The target is a DUF2059 domain-containing protein from Microvirga, with the sequence: MAVLFVLALPLPATAQSLDEKVRYILEISDTERVIDAAFEGFRPMMINQLRKMSNKITPEIADHLANIAADEMQQVKPEFVTFAVDLYKKEWSEEEIGALYDFYKSPIGARIGRKMVKFTEIMLPQVQSFMTKHYVPRVQARISRDERLRNALSP

The starting design is a 66-residue minibinder, with the sequence: SSIDSLLEALAFAIYKALYQNRAQDFRLVIEFSPNPRHRRLARGMLERAQAKYREVKEEYERRRRR

Predicted complex (target, then binder):
């Protein structure tokens, strides 16, 4: 009388479900856009440093190498996502991943997640521009009017 | 090589951006989750991520000074 109990041990749905949870977290937090933004923020420094390596590296050659690096970054993204999923599973418990996943699956968490991605994309450059235009000159003016600071910061 | 050094700097810049993004995820749970247990878990996750970032940053900086 045990035939009904033979049917039913599930495969470890928890392991597959955990992969799906991590992939969702990476998607809603727009991980690939974060990589792109970081690369583009680094690009000016990359070009400047390449130009300093040799007088044979023209601006055109430096741009070409930076574009090769950008293209290779795009092509490696699928491997990176697989690596990131495995790293999440190694470094975080199922309960910890679940806490983040449950937040982003809730209606309020999903709205906040999408807004924070857009906020970061749009607002961070504007905040940086504001600080450069309105804050940095104020500090520089205070330094220039302070004899002790001006003397201490002189070469 | 100088190219290898530049690519390592790029890799660290990418890592830093990904860390900041993850830390923000944890802060959002801390600030906005209605579940007190999830908020506690997210605080622990944030603290561990911050500690790991400091470790990676220090190792990166040490290698660049050599």

The site is almost entirely helical. The binder's first helix runs from a hydrophobic patch around target Phe39, Phe42, Met46 and Met53, past target Val34 and Ile35, to an aromatic-rich surface formed by target Tyr88, Trp92, Leu100, Phe103 and Tyr104. Its second helix lies along an acidic edge bearing target Glu95, Glu96 and Asp102. All structures here are computed, and every verdict on binding comes from a predicted score for the interface rather than a measurement. Each mutant is made from, and compared with, the best design so far, called the incumbent; substitutions always refer to the binder.

His38Leu, in the second helix, is predicted to be harmful. The histidine lies against target Ala99 and Asp102, whereas leucine keeps only the alanine, and binder Val29 also loses contact with target Leu100. A polar ring is plausibly a better neighbor for an aspartate than a hydrocarbon is. The starting design remains the incumbent.

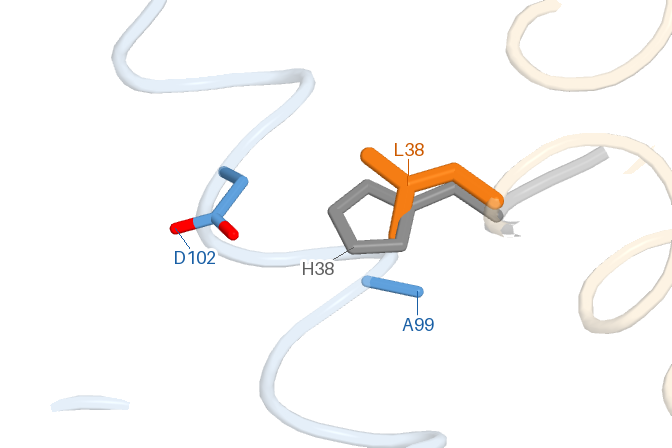
His38Leu is shown beside target Ala99 and Asp102, with the old side chain in gray, the new one in orange and target residues in blue. Only one of the repeated predictions is pictured each time, with dashes for its possible hydrogen bonds; the text goes by what most predictions agree on, which may be fewer bonds.

Asp25Ile with Leu41Lys leaves predicted affinity about the same and is not retained. In the first helix, the isoleucine keeps target Leu100 and Tyr104 as neighbors, adds target Ile25 and Ser29, and hydrogen-bonds to the tyrosine through its backbone. In the second, the lysine turns a packing contact with target Glu95 into a salt bridge and reaches target Glu96. Binder Arg22, meanwhile, loses its hydrogen bond to target Tyr88. Gains and losses may cancel, or each may be small.

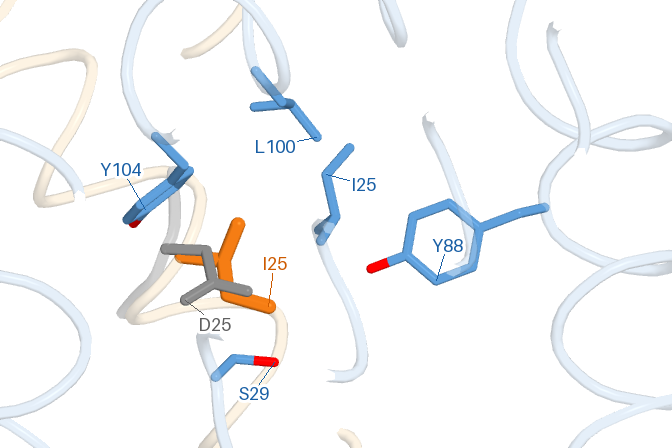
Asp25Ile is shown with target Ile25, Ser29, Tyr88, Leu100 and Tyr104.

The Arg22Leu mutant is superior by the score and becomes the incumbent. From the first helix, the arginine hydrogen-bonds to target Ser29 and Tyr88 and rests against the latter. Leucine gives up the hydrogen bonds and keeps the packing. A reasonable inference is that those bonds contribute little on balance, and that a compact nonpolar side chain fits beside the tyrosine more easily than a bulky, strongly hydrated guanidinium group.

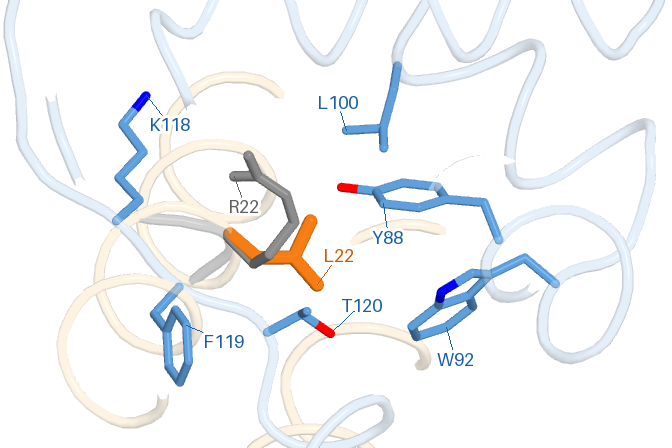
Arg22Leu is shown near target Tyr88, Trp92 and Leu100, with the old binder superimposed on the new pose.

Gln20Asp is neutral in the calculation, and the incumbent stands. Neither residue at this first-helix position makes lasting contact with the target, which probably explains why the added negative charge matters so little.

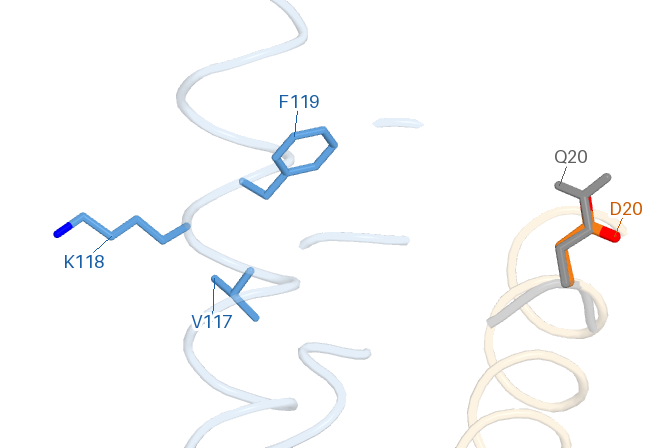
Gln20Asp is shown with target Val117, Lys118 and Phe119.

Gln20Thr together with Leu28Tyr is predicted to be harmless, but brings no gain and is set aside. Threonine, like glutamine, has no steady partner on the target. Further along the first helix, tyrosine preserves the leucine's contacts with target Phe103 and Ile112 and extends to target Met116. Covering more of the target does not by itself raise predicted affinity.

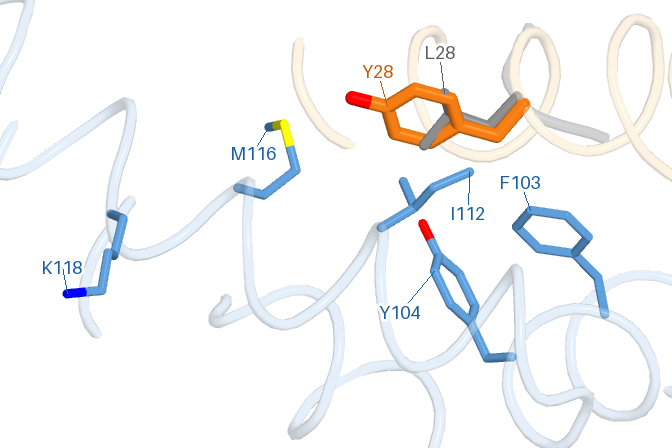
Leu28Tyr is shown among target Phe103, Tyr104, Ile112 and Met116.

With Ile14Thr and Leu22Val, predicted affinity decreases, so neither is kept. Binder Ile14, midway along the first helix, nestles among target Ile35, Ala38, Phe39 and Met73, while the smaller, more polar threonine only grazes the first two. Valine, a carbon shorter than leucine, scarcely reaches target Tyr88. Thinner hydrophobic packing is the likely cause, although the cost cannot be divided between the two positions.

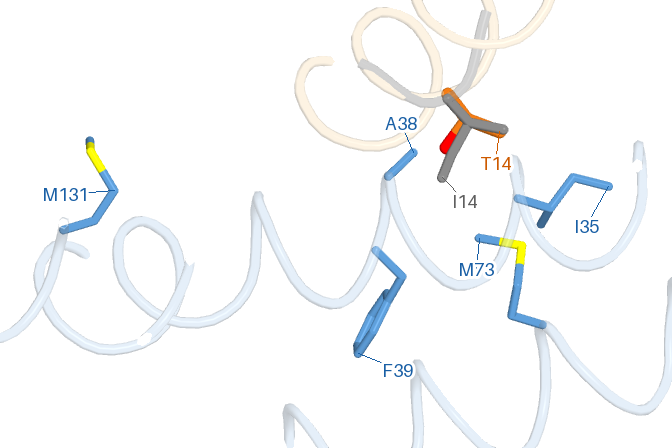
Ile14Thr is shown with target Ile35, Ala38, Phe39 and Met73.

The combination of Asp25Met and Leu28Asn is favored by the calculation, and both join Leu22 in the incumbent. The aspartate's only partner at this stage is target Tyr104. Methionine retains that partner, now hydrogen-bonding through its backbone, and also lies against target Ile25 and Ser29. Asparagine stays on target Phe103 and Ile112 and adds a hydrogen bond to target Tyr104, though binder Val29 loses target Leu100. The pair may work by replacing a partly buried charge with nonpolar packing while giving the tyrosine a neutral polar partner. Neither substitution is tested alone, and the earlier isoleucine at binder position 25 makes similar contacts in a mutant with no net gain.

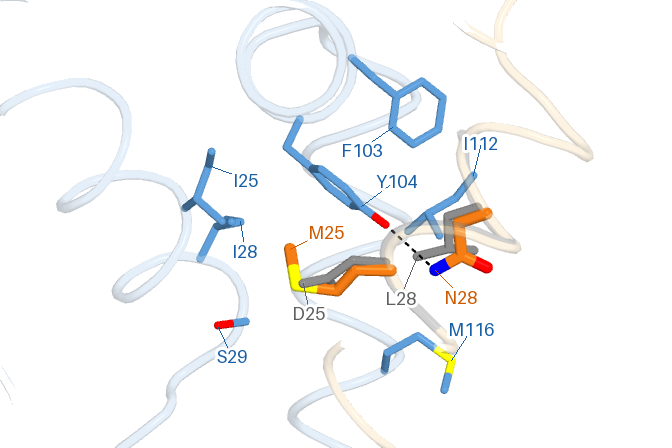
Asp25Met and Leu28Asn are shown with target Ile25, Ser29, Phe103, Tyr104 and Ile112.

Met25Phe with Phe26Leu scores level with the incumbent and is not adopted. The new phenylalanine holds on to target Ser29 and Tyr104 but exchanges target Ile25 for Ile28 and Met116. The adjacent leucine keeps target Leu100 and loses target Trp92, and binder Ser33 comes against target Phe103. Moving the aromatic ring by one position appears to redistribute the packing without improving it.

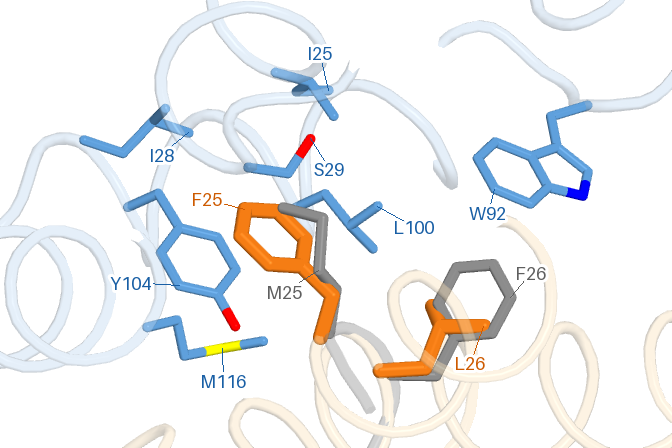
Met25Phe and Phe26Leu are shown with target Ile25, Ile28, Ser29, Trp92, Leu100, Tyr104 and Met116.

For Ala13Ser with Val29Ile, both in the first helix, the prediction hardly moves and the incumbent is unchanged. Serine meets target Phe42 as alanine does. Isoleucine adds target Leu100 and Tyr104 to the valine's contact with target Phe103, which binder Ser33 also touches. The extra packing may be worth little, or may be offset by placing a hydroxyl against a nonpolar ring.

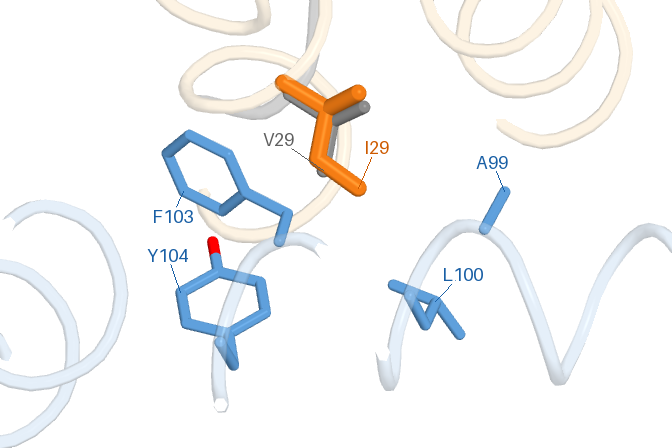
Val29Ile is shown beside target Ala99, Leu100, Phe103 and Tyr104.

The mutant carrying Leu6Tyr and Leu22Tyr is inferior by the score and is discarded. Near the start of the first helix, binder Leu6 fits among target Phe42, Met46, Gln49, Leu50 and Met53. Tyrosine gains target Met45 and a hydrogen bond to the backbone of target Met46, but abandons target Leu50 and Met53. At binder position 22, tyrosine makes only glancing contact with target Tyr88. The rigid rings seem to fit less well than leucine, though either substitution could account for the result.

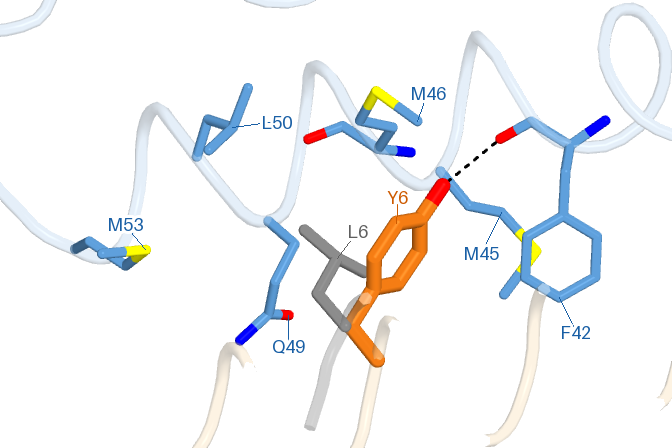
Leu6Tyr is shown with target Phe42, Met45, Met46, Gln49, Leu50 and Met53.

Pro34Gly makes no appreciable difference to predicted affinity, and proline stays. The position lies in the loop between the binder's helices, where neither residue steadily engages the target. Neighboring binder Ser33 gains contact with target Phe103, without evident benefit.

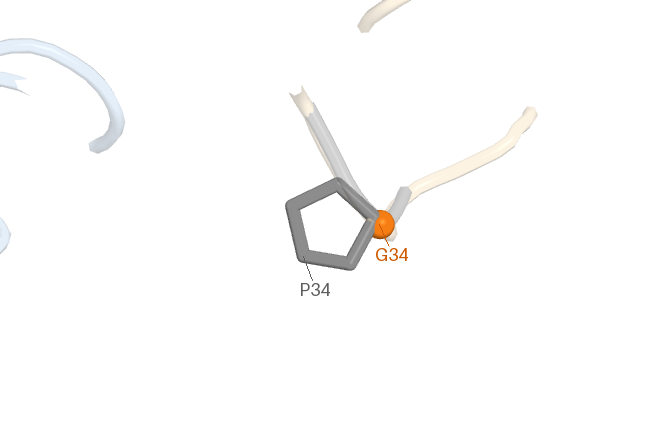
Pro34Gly is shown with no target residue near enough to be drawn.

Leu10Phe with His38Ile is strongly disfavored by the calculation and is rejected. In the first helix, phenylalanine keeps the leucine's contacts with target Phe39 and Phe42 and adds target Met73. Isoleucine, like the earlier leucine at binder position 38, keeps target Ala99 but loses target Asp102. Elsewhere, binder Met45 parts from target Leu100, while binder Val29 and Ser33 gain target Tyr104 and Phe103, respectively. Losing the histidine probably contributes, and the larger ring may add crowding, but the contacts alone do not explain so large a drop.

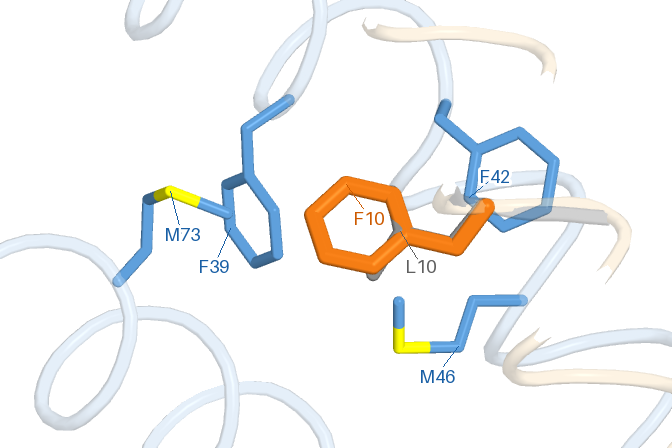
Leu10Phe is shown among target Phe39, Phe42, Met46 and Met73.

Leu22Lys with Gln24Arg is about equal to the incumbent by the score and does not replace it. Lysine lies against target Tyr88 as leucine does, and arginine takes over the glutamine's contact with target Met116. Positive charge is thus apparently tolerated at binder position 22, at least in this pairing, perhaps because the slender hydrocarbon stem of lysine can stand in for leucine.

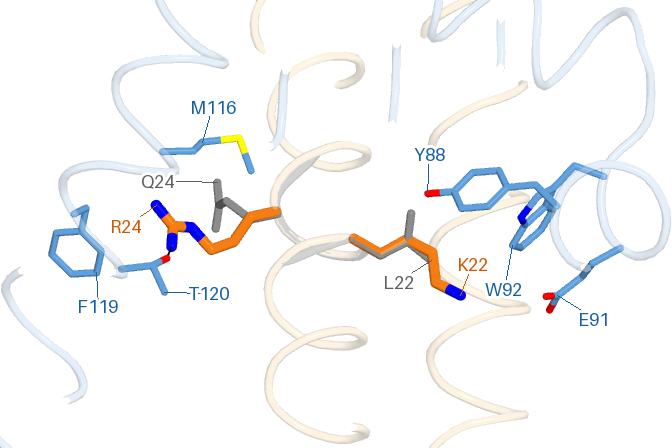
Leu22Lys and Gln24Arg are shown with target Tyr88, Glu91, Trp92 and Met116.

When Ala9Val accompanies Leu10Phe, predicted affinity decreases, and the incumbent stays. Valine keeps the alanine's contact with target Phe42, and phenylalanine again adds target Met73 to Phe39 and Phe42. No contact is lost, so overfilling of this patch is a possible explanation. Leu10Phe is common to two disfavored mutants, which makes it suspect without isolating its effect.

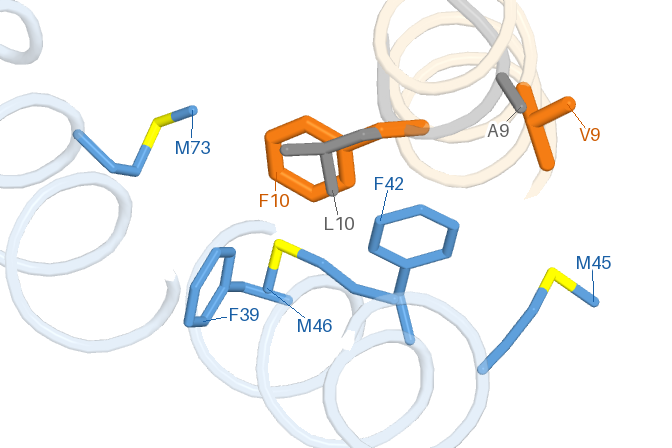
Leu10Phe and Ala9Val are shown with target Phe39, Phe42, Met45, Met46 and Met73.

Ser2Gly is predicted to be neither helpful nor harmful and is not carried forward. The serine, at the tip of the first helix, leans on target Met53, which glycine only brushes. This peripheral contact seems dispensable.

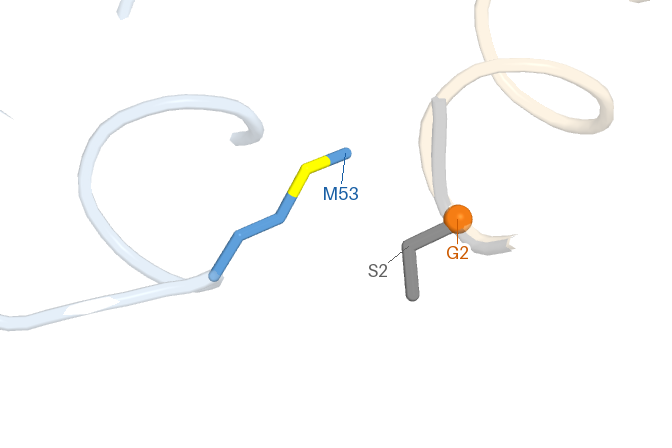
Ser2Gly is shown next to target Met53.

Gln24Asn with Arg37Leu leaves the score essentially where it is, and the incumbent holds. The shorter asparagine trades the glutamine's packing against target Met116 for faint contact with that residue and target Tyr104. In the second helix, leucine gives up the arginine's salt bridge and hardly meets target Glu95, while binder Ser33 gains target Phe103. The salt bridge may be worth little, as is common for charge pairs exposed to water.

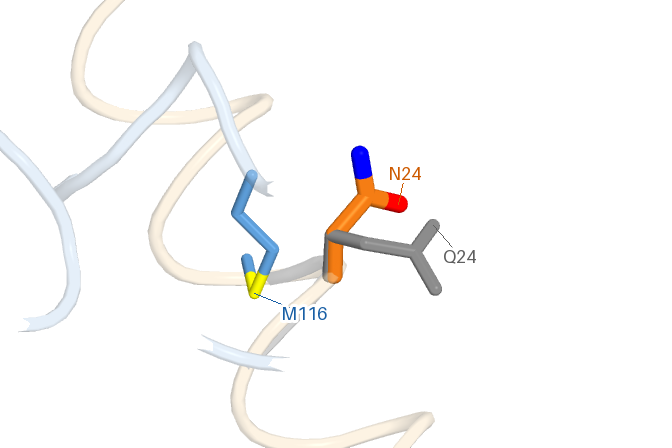
Gln24Asn is shown beside target Met116, with the old binder overlaid on the new pose.

The calculation is indifferent to Ala13Val, which is not retained. Valine keeps the alanine's contact with target Phe42 and also reaches target Ala38. There appears to be room for a slightly larger side chain, but no reward for filling it.

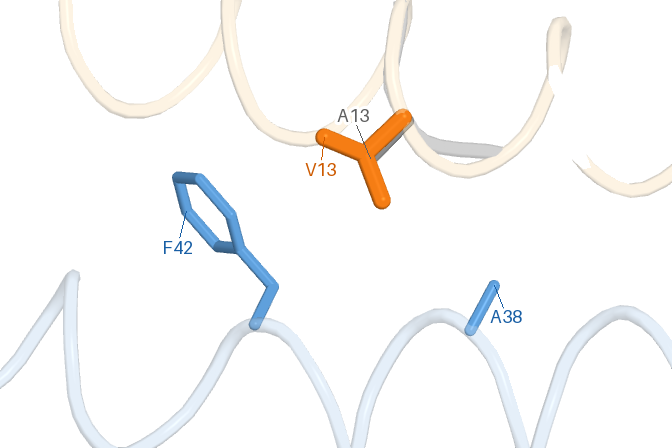
Ala13Val is shown with target Ala38 and Phe42, with the old binder superimposed on the new pose.

The best design overall carries Arg22Leu, Asp25Met and Leu28Asn. It is superior to the starting design by the score, and its interface is predicted with confidence. Its sequence is: SSIDSLLEALAFAIYKALYQNLAQMFRNVIEFSPNPRHRRLARGMLERAQAKYREVKEEYERRRRR

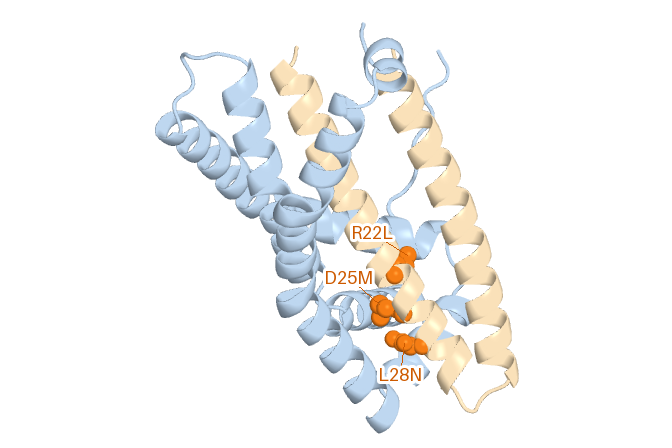
The final complex is shown with the target in pale blue, the binder in pale orange and the side chains from Arg22Leu, Asp25Met and Leu28Asn as orange spheres.

Against this target, the predictions favor a first helix with a closely fitted aliphatic face. Binder Leu6, Leu10 and Ile14 cover the hydrophobic surface around target Phe39 and Phe42, and binder Leu22 is preferred to arginine against target Tyr88. Around target Tyr104, the favored arrangement pairs a flexible nonpolar side chain, binder Met25, with a small neutral hydrogen-bonding one, binder Asn28. In the second helix, binder His38 is preferred to an aliphatic residue beside target Asp102. Binder Leu18, Phe32, Met45 and Arg48 also form part of the modelled interface, but their preferences are untested.

The changes tried at binder positions 2, 13, 20, 24, 26, 29, 34, 37 and 41, many of them in pairs, have little predicted effect. What the predictions discourage is a purely nonpolar side chain at binder position 38 and, on the evidence of double mutants only, aromatic rings at positions 6, 10 and 22 or shorter side chains at 14 and 22. Throughout, fit appears to matter more to predicted affinity than simply adding contacts, hydrogen bonds or salt bridges.